A tryptophan on a loop was the most distinctive residue of this site, which lay on an AAA+ ATPase domain-containing protein from an unclassified Chloroflexota bacterium. Every structure and every effect on binding here was predicted by computer, and none was measured.

Target sequence: MSALQAGFLWLLSGVPGSGKTTVAAALARRYPKSAHLPMDDLRQLVASGLASPLSWTEETALQFAIARRNAARLAADYVTAGFTVVIDDVIHEGDLPQLLPHLGGISPRKVLLSPSIFVVHRRNAQRTNKSFDTKILEPVATRMHGELVAKCPPAAGWLVLDTSTMTVDDTVDRILTHYRP

Starting minibinder: GPNWIELFKELADKRDDLKELKKKFDKAQEKVEEDGDDEEAVVKFLEVAAELLTKLFKDNPESEVFWDFMYNFMNMVDEFDDYFDDDDDDDD

This is the structural model for those sequences.
């Protein structure tokens, strides 16, 4: 009788450097049936004709939109089948119209990982490619961090977590405690 | 929606103080379009794009169009790391 019980949908957001993908994977592993959908991986499903990482074109925008639509459709199928799904993306409340129409009425549990900007800059500085000066990322990451904080308010249903001094497991524990029925 | 690259270039074109930087941006973009496997050209483009974007933020802090620029810029940085990262070998 309870074999048809629907699962849950998590949406984890944060700037690049916030640790969102690592936390999303750990959260997904807490459930006996789960799928983790990193938005970056869904975009990279394009085997030929992937929009150049260097080109700022309408094709780039199209492929990002496809990835978000596909993530929502995959999530709807898995959740209906009883899986818990975790999507991670760099996304705020104003972006949700790209997902919500495709979620089949499923409401995501929304979390923003918001470590201090110093932690964000430190993690971005640890990128492995040395030919690239990662300090040029700091103004962009700072502006994105501010926009995410402003546009993911608790009043809109976001759990906002300052993870600056939290382990991955601490962060997942806090998320699960907050959303206990 | 609107072509955010055209909007980015239009905002930069209105700035006399950014004339030389915009010229560098256009040249760097052209080189990357000619050879996307040229790592040095890609690095130069990312550096010029970040500098131009940062200067445009100063005078247009509330524009929603910059969210799309920042989102795409940071995803391009991630793709750069994946594409040119020699340590991308995960397993056997």
């Amino acid at each position: 009788m309870s074999a048809l019980q629907a699962g849950f949908l998590w949406l984890l957001s944060g700037v690049p450097g916030s640790g969102k993908t690592t936390v999303a994977a750990a959260l997904a592993r807490r459930y006996p049936k789960s799928a983790h959908l990193p938005m970056d991986d869904l975009r990279q499903l394009v085997a030929s004709g992937l929009a150049s990482p260097l080109s700022w074109t309408e094709e780039t925008a199209l492929q990002f939109a496809i990835a978000r639509r596909n993530a929502a459709r995959l999530a709807a199928d898995y959740v209906t089948a009883g899986f818990t799904v975790v999507i991670d993306d760099v996304i705020h409340e104003g972006d949700l119209p790209q997902l919500l129409p495709h979620l089949g009425g499923i409401s995501p549990r929304k979390v923003l990982l918001s470590p201090s900007i110093f932690v964000v800059h430190r993690r971005n500085a640890q990128r492995t490619n040395k030919s690239f000066d990662t300090k040029i990322l700091e103004p962009v990451a700072t502006r994105m961090h501010g926009e995410l904080v402003a546009k993911c308010p608790p009043a809109a249903g976001w759990l906002v977590l300052d993870t600056s001094t939290m382990t991955v497991d601490d962060t997942v524990d806090r998320i699960l405690t907050h959303y206990r029925p | 929606g609107p072509n955010w690259i055209e909007l980015f270039k239009e905002l930069a074109d209105k700035r006399d103080d950014l004339k030389e930087l915009k010229k560098k941006f256009d040249k760097a973009q052209e080189k990357v379009e000619e050879d996307g496997d040229d790592e040095e050209a890609v690095v130069k483009f990312l550096e010029v794009a970040a500098e131009l974007l940062t200067k445009l933020f100063k005078d247009n802090p509330e524009s929603e169009v910059f969210w799309d620029f920042m989102y795409n810029f940071m995803n391009m940085v991630d793709e750069f790391d994946d594409y040119f990262d020699d340590d991308d070998d995960d397993d056997d």

That tryptophan, the target's Trp56, initially touched binder helices 1, 3 and 4. Helix 4 also ran along the target's Val140 and Met144 toward Arg127. Below, substituted residues belong to the binder and their contact partners to the target.

The first mutant was F8V/D82L. Phe8 in helix 1 had rested against Trp56, and Asp82 in helix 4 sat near the like-charged Asp40. Computed binding went down. Val8 made no lasting contact and Leu82 only grazed Gln44, so the lost aromatic packing may have outweighed any relief from repulsion.

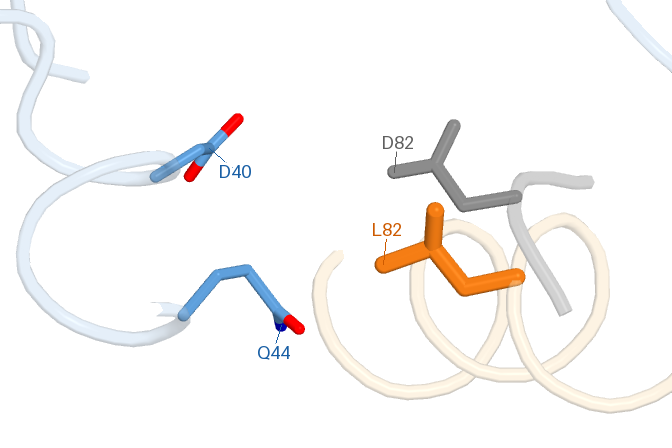
D82L near target Asp40 and Gln44, with the old side chain gray, the new one orange and target residues blue. Dashes in these pictures mark polar contacts in a single prediction; the text follows the consensus of the predictions, so the two can differ.

M74F changed a helix 4 methionine lying against Pro16, Val140 and Met144. It was predicted to be helpful and became the current lead. Phe74 kept those partners and added Leu137 and Ala141, suggesting that a broad, rigid ring filled this hydrophobic pocket better.

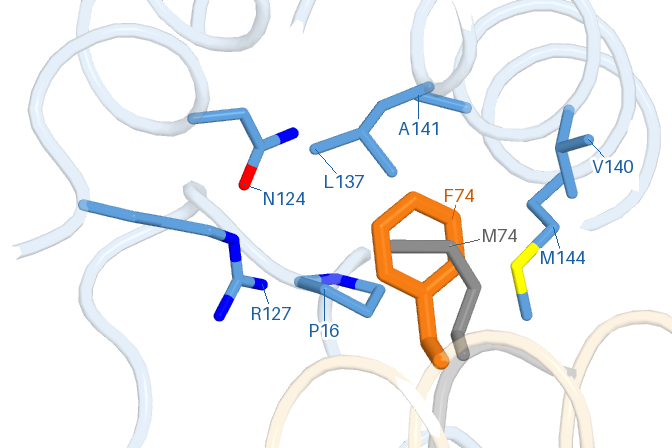
M74F among target Pro16, Leu137, Val140, Ala141 and Met144.

N3D/F80L altered Asn3, an N-terminal loop residue that brushed Glu58, and Phe80, which leaned from helix 4 onto Asn129 and Phe132. The predicted effect was strongly negative. No reliable binding pose emerged, leaving charge repulsion and lost aromatic packing as possible causes.

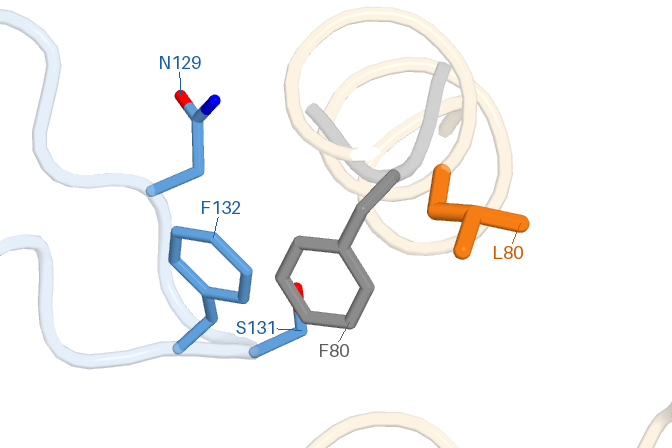
F80L beside target Asn129, Ser131 and Phe132.

In W67D/E79Y, both substitutions fell in helix 4. Trp67 had nestled among Val90, His92, Met144, Glu147 and Leu148 and hydrogen-bonded to Asp95, while Glu79 bonded to Ser52. Computed binding went down sharply, and the binder could not be placed with confidence. A small acid probably suited Trp67's greasy, acid-edged pocket poorly, though Tyr79 may have contributed.

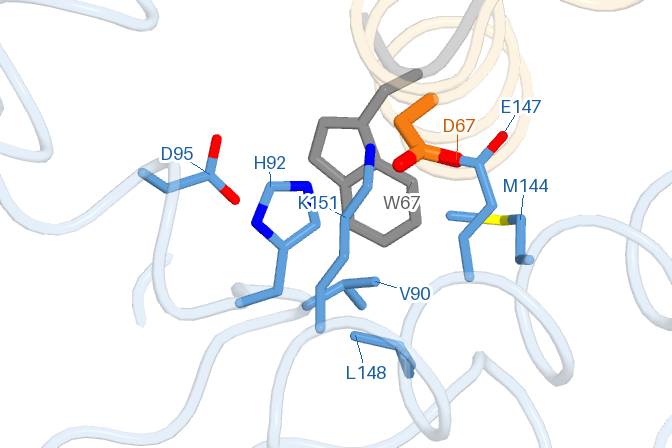
W67D overlaid on the earlier pose, with target Val90, His92, Asp95, Met144 and Leu148.

M70Y/F80L replaced Met70, seated in helix 4 against Val140, Arg143 and Met144, along with Phe80, the neighbor of Phe132. This was predicted to be very harmful, and the pose was uncertain. Tyrosine may have crowded the interface, but F80L had now appeared in both this mutant and N3D/F80L, so it was also suspect.

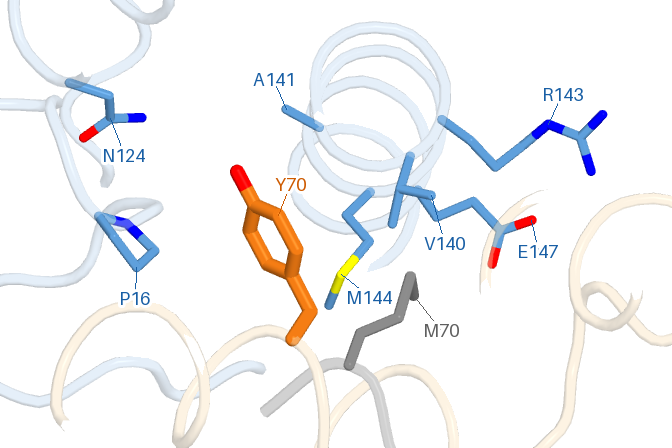
M70Y near target Val140, Arg143 and Met144.

Next came E47D/N72R. Glu47 in helix 3 touched Ile136, and Asn72 in helix 4 bonded to the Pro53 backbone beside Trp56 and Phe64. The predicted effect was severely negative, with no trustworthy pose. Arginine was perhaps too long for that aromatic corner, although it was never tested alone.

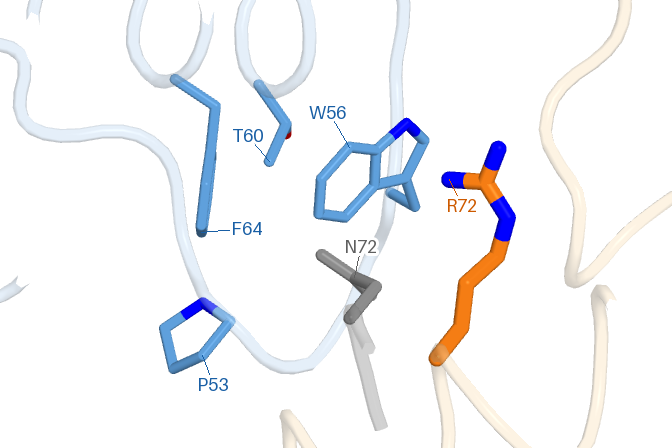
N72R beside target Pro53, Trp56 and Phe64.

E33Q/L46M involved Glu33 in helix 2, at the fringe near Ser55, and Leu46 in helix 3, against Phe132. The pair was predicted to be harmless but offered no gain, and was not kept. Both new residues retained the old contacts, as might be expected of conservative swaps.

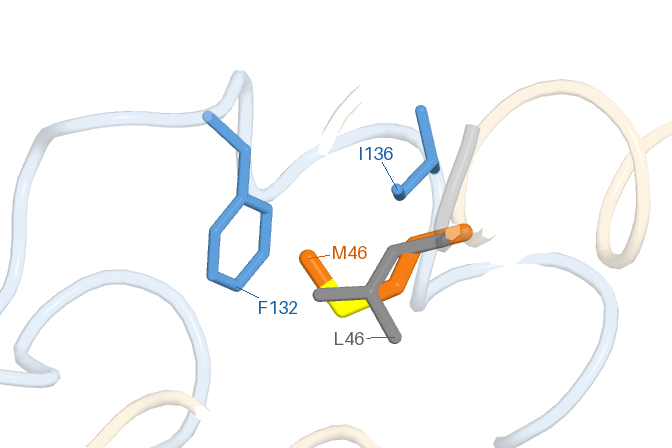
L46M next to target Phe132 and Ile136.

F57L/E64D shrank Phe57, which lay in helix 3 against Val140 and Arg143, and the loop residue Glu64, which formed a salt bridge with Lys151. Computed binding went up, making this the current lead. Leu57 kept only Arg143, Asp64 preserved the bridge, and binder Glu79 gained a bridge to target Arg43. The smaller side chains may have let the binder settle differently, but neither could be credited alone.

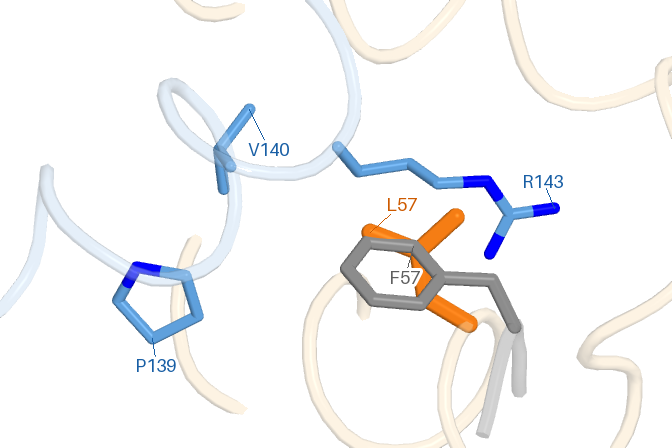
F57L near target Pro139, Val140 and Arg143.

W67F/D81N changed Trp67, with its pocket and its bond to Asp95, and Asp81, which paired with Arg127 from helix 4. It was predicted to be highly harmful. Phe67 occupied the pocket without the hydrogen bond, and Asn81 traded the salt bridge for backbone bonds to Arg127 and Asn129. Either polar loss could have been responsible.

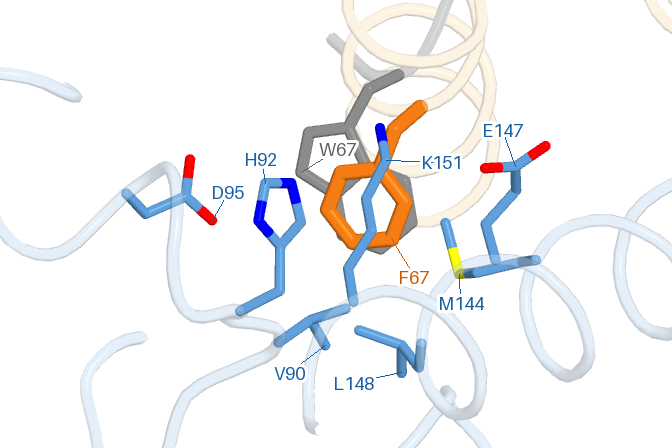
W67F among target Val90, His92, Asp95, Met144 and Leu148.

Y71R/N75Y altered neighboring turns of helix 4, where Tyr71 hydrogen-bonded to Asp89 and Asn75 touched Pro53. The predicted effect was positive, and this mutant became the current lead. Tyr75 took over the Asp89 bond while lying against Asp40, Pro53 and Phe64. Arg71 bridged to Asp95 and bonded to the Val90 backbone, despite the target's Arg68 nearby, and binder Trp67 switched its bond to His92. Together the substitutions apparently served both target aspartates.

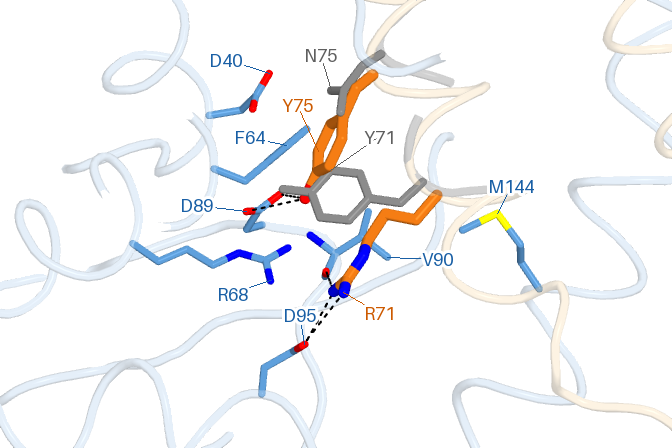
Y71R and N75Y with target Phe64, Arg68, Asp89, Val90 and Asp95.

Q29L removed a helix 2 glutamine that bonded to the Leu54 backbone. Computed binding stayed about level, and the lead was unchanged. Leu29 rested on Ser55 instead, so the bond seemed dispensable.

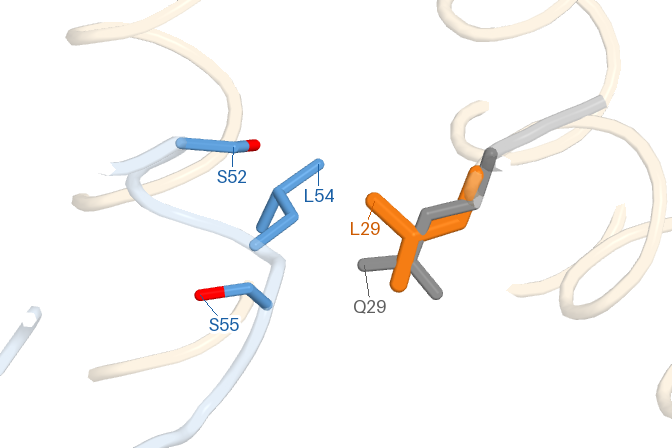
Q29L beside target Ser52, Leu54 and Ser55.

L53E put an acid in helix 3 where leucine had touched Val140. Computed binding went far down. Glu53 formed a salt bridge with Arg143, but the pose shifted and binder contacts with target Trp56 and Ile136 were lost. The new charge pair apparently could not make up for the hydrophobic fit.

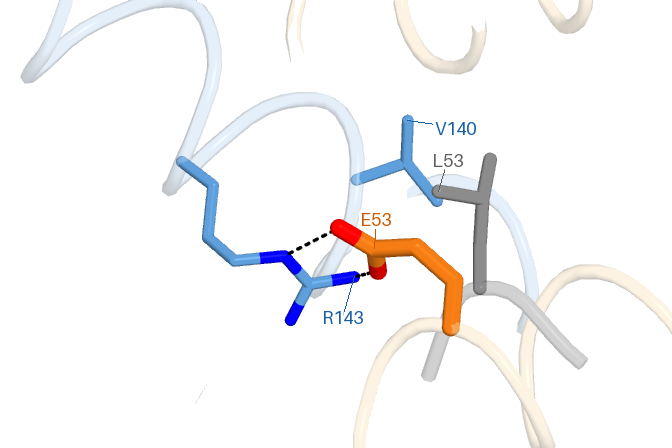
L53E near target Val140 and Arg143.

Q29Y/G36E replaced Gln29, the partner of the Leu54 backbone, and Gly36, a loop residue with no persistent target contact. The predicted effect was strongly negative. Tyr29 only skimmed Leu54 and Ser55, and Glu36 engaged nothing, so their contacts explained little. Since Q29L had been tolerated, tyrosine's bulk or the loss of a flexible glycine seemed likelier causes than the missing bond.

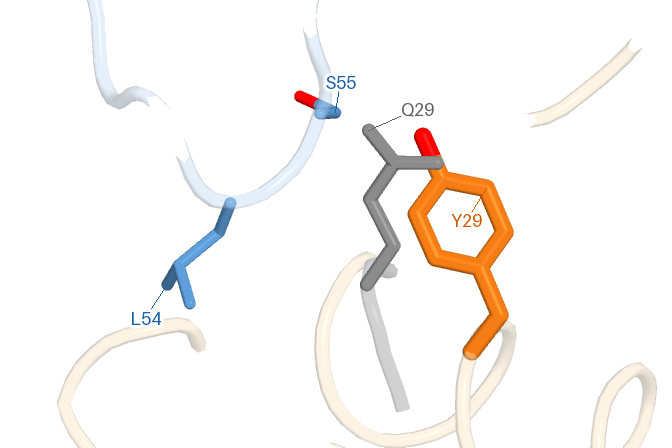
Q29Y beside target Leu54 and Ser55.

Y75F/F84I stripped the hydroxyl from Tyr75, which bonded to Asp89, and replaced Phe84, a helix 4 residue only brushing Asn129. It was predicted to be very harmful. Phe75 kept Pro53 and Phe64 and met Arg43 but lost Asp40 and Asp89, while Ile84 held no contact. The hydroxyl was the likelier loss, though this was not isolated.

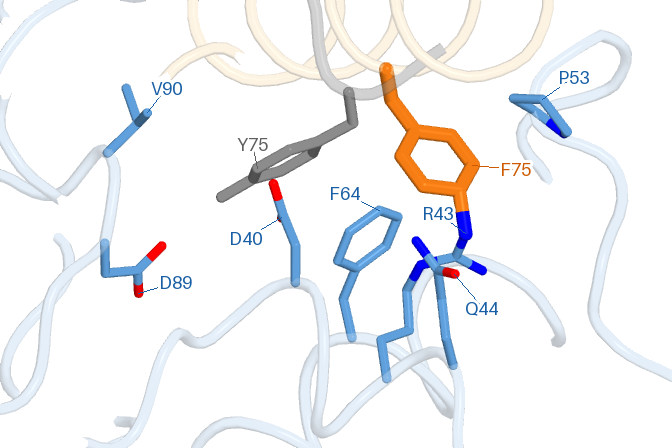
Y75F among target Asp40, Pro53, Phe64 and Asp89.

F84V changed that same residue near Asn129 on its own. The predicted effect was neutral, and it was not carried forward. Val84 settled against Asn129, and its tolerance pointed further toward Tyr75 as the sensitive position in the previous mutant.

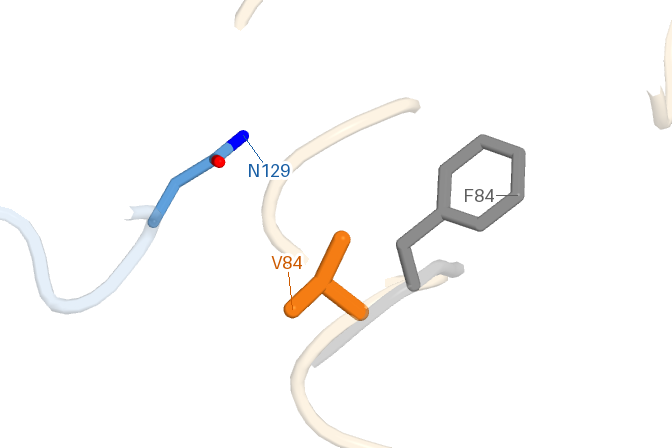
F84V next to target Asn129.

E79A truncated Glu79, which bridged to Arg43 and touched Pro53 while sitting near the like-charged Asp40. Computed binding went down. Ala79 kept only Pro53, suggesting that the salt bridge had been worth more than the repulsion cost.

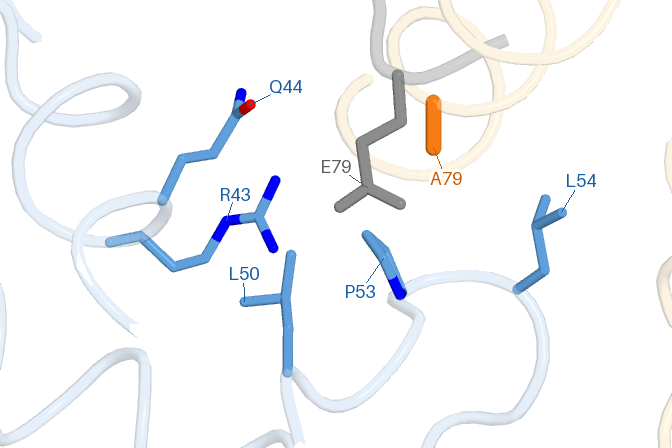
E79A near target Arg43, Gln44 and Pro53.

The best design overall was F57L/E64D/Y71R/M74F/N75Y, with a confidently modelled interface and computed binding far above the start.

Final sequence: GPNWIELFKELADKRDDLKELKKKFDKAQEKVEEDGDDEEAVVKFLEVAAELLTKLLKDNPESDVFWDFMRNFFYMVDEFDDYFDDDDDDDD

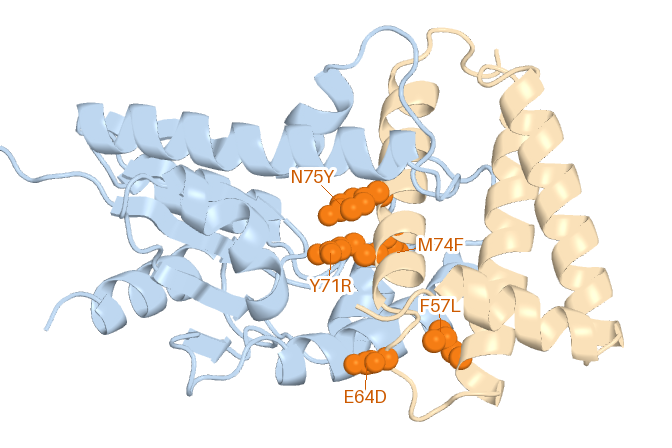
The final complex, with the target pale blue, the binder pale orange and side chains that differ from the start as orange spheres.

The predictions favored an interface carried by binder helix 4. This meant phenylalanine at 74 for the pocket around target Val140 and Met144, tryptophan at 67 beside target His92, and Arg71 with Tyr75 facing target Asp95 and Asp89. An acid at 79 suited target Arg43, and leucine at 53 suited target Val140. On evidence from paired substitutions only, they also favored the smaller Leu57 and Asp64, and keeping binder Phe8, Gly36, Met70, Asn72, Phe80 and Asp81. Binder positions 29, 33, 46 and 84 tolerated some change. The things to avoid were charges on hydrophobic contacts, smaller replacements for the aromatics at 67 and 80, and removal of polar groups serving target Asp89, Arg43 or Arg127.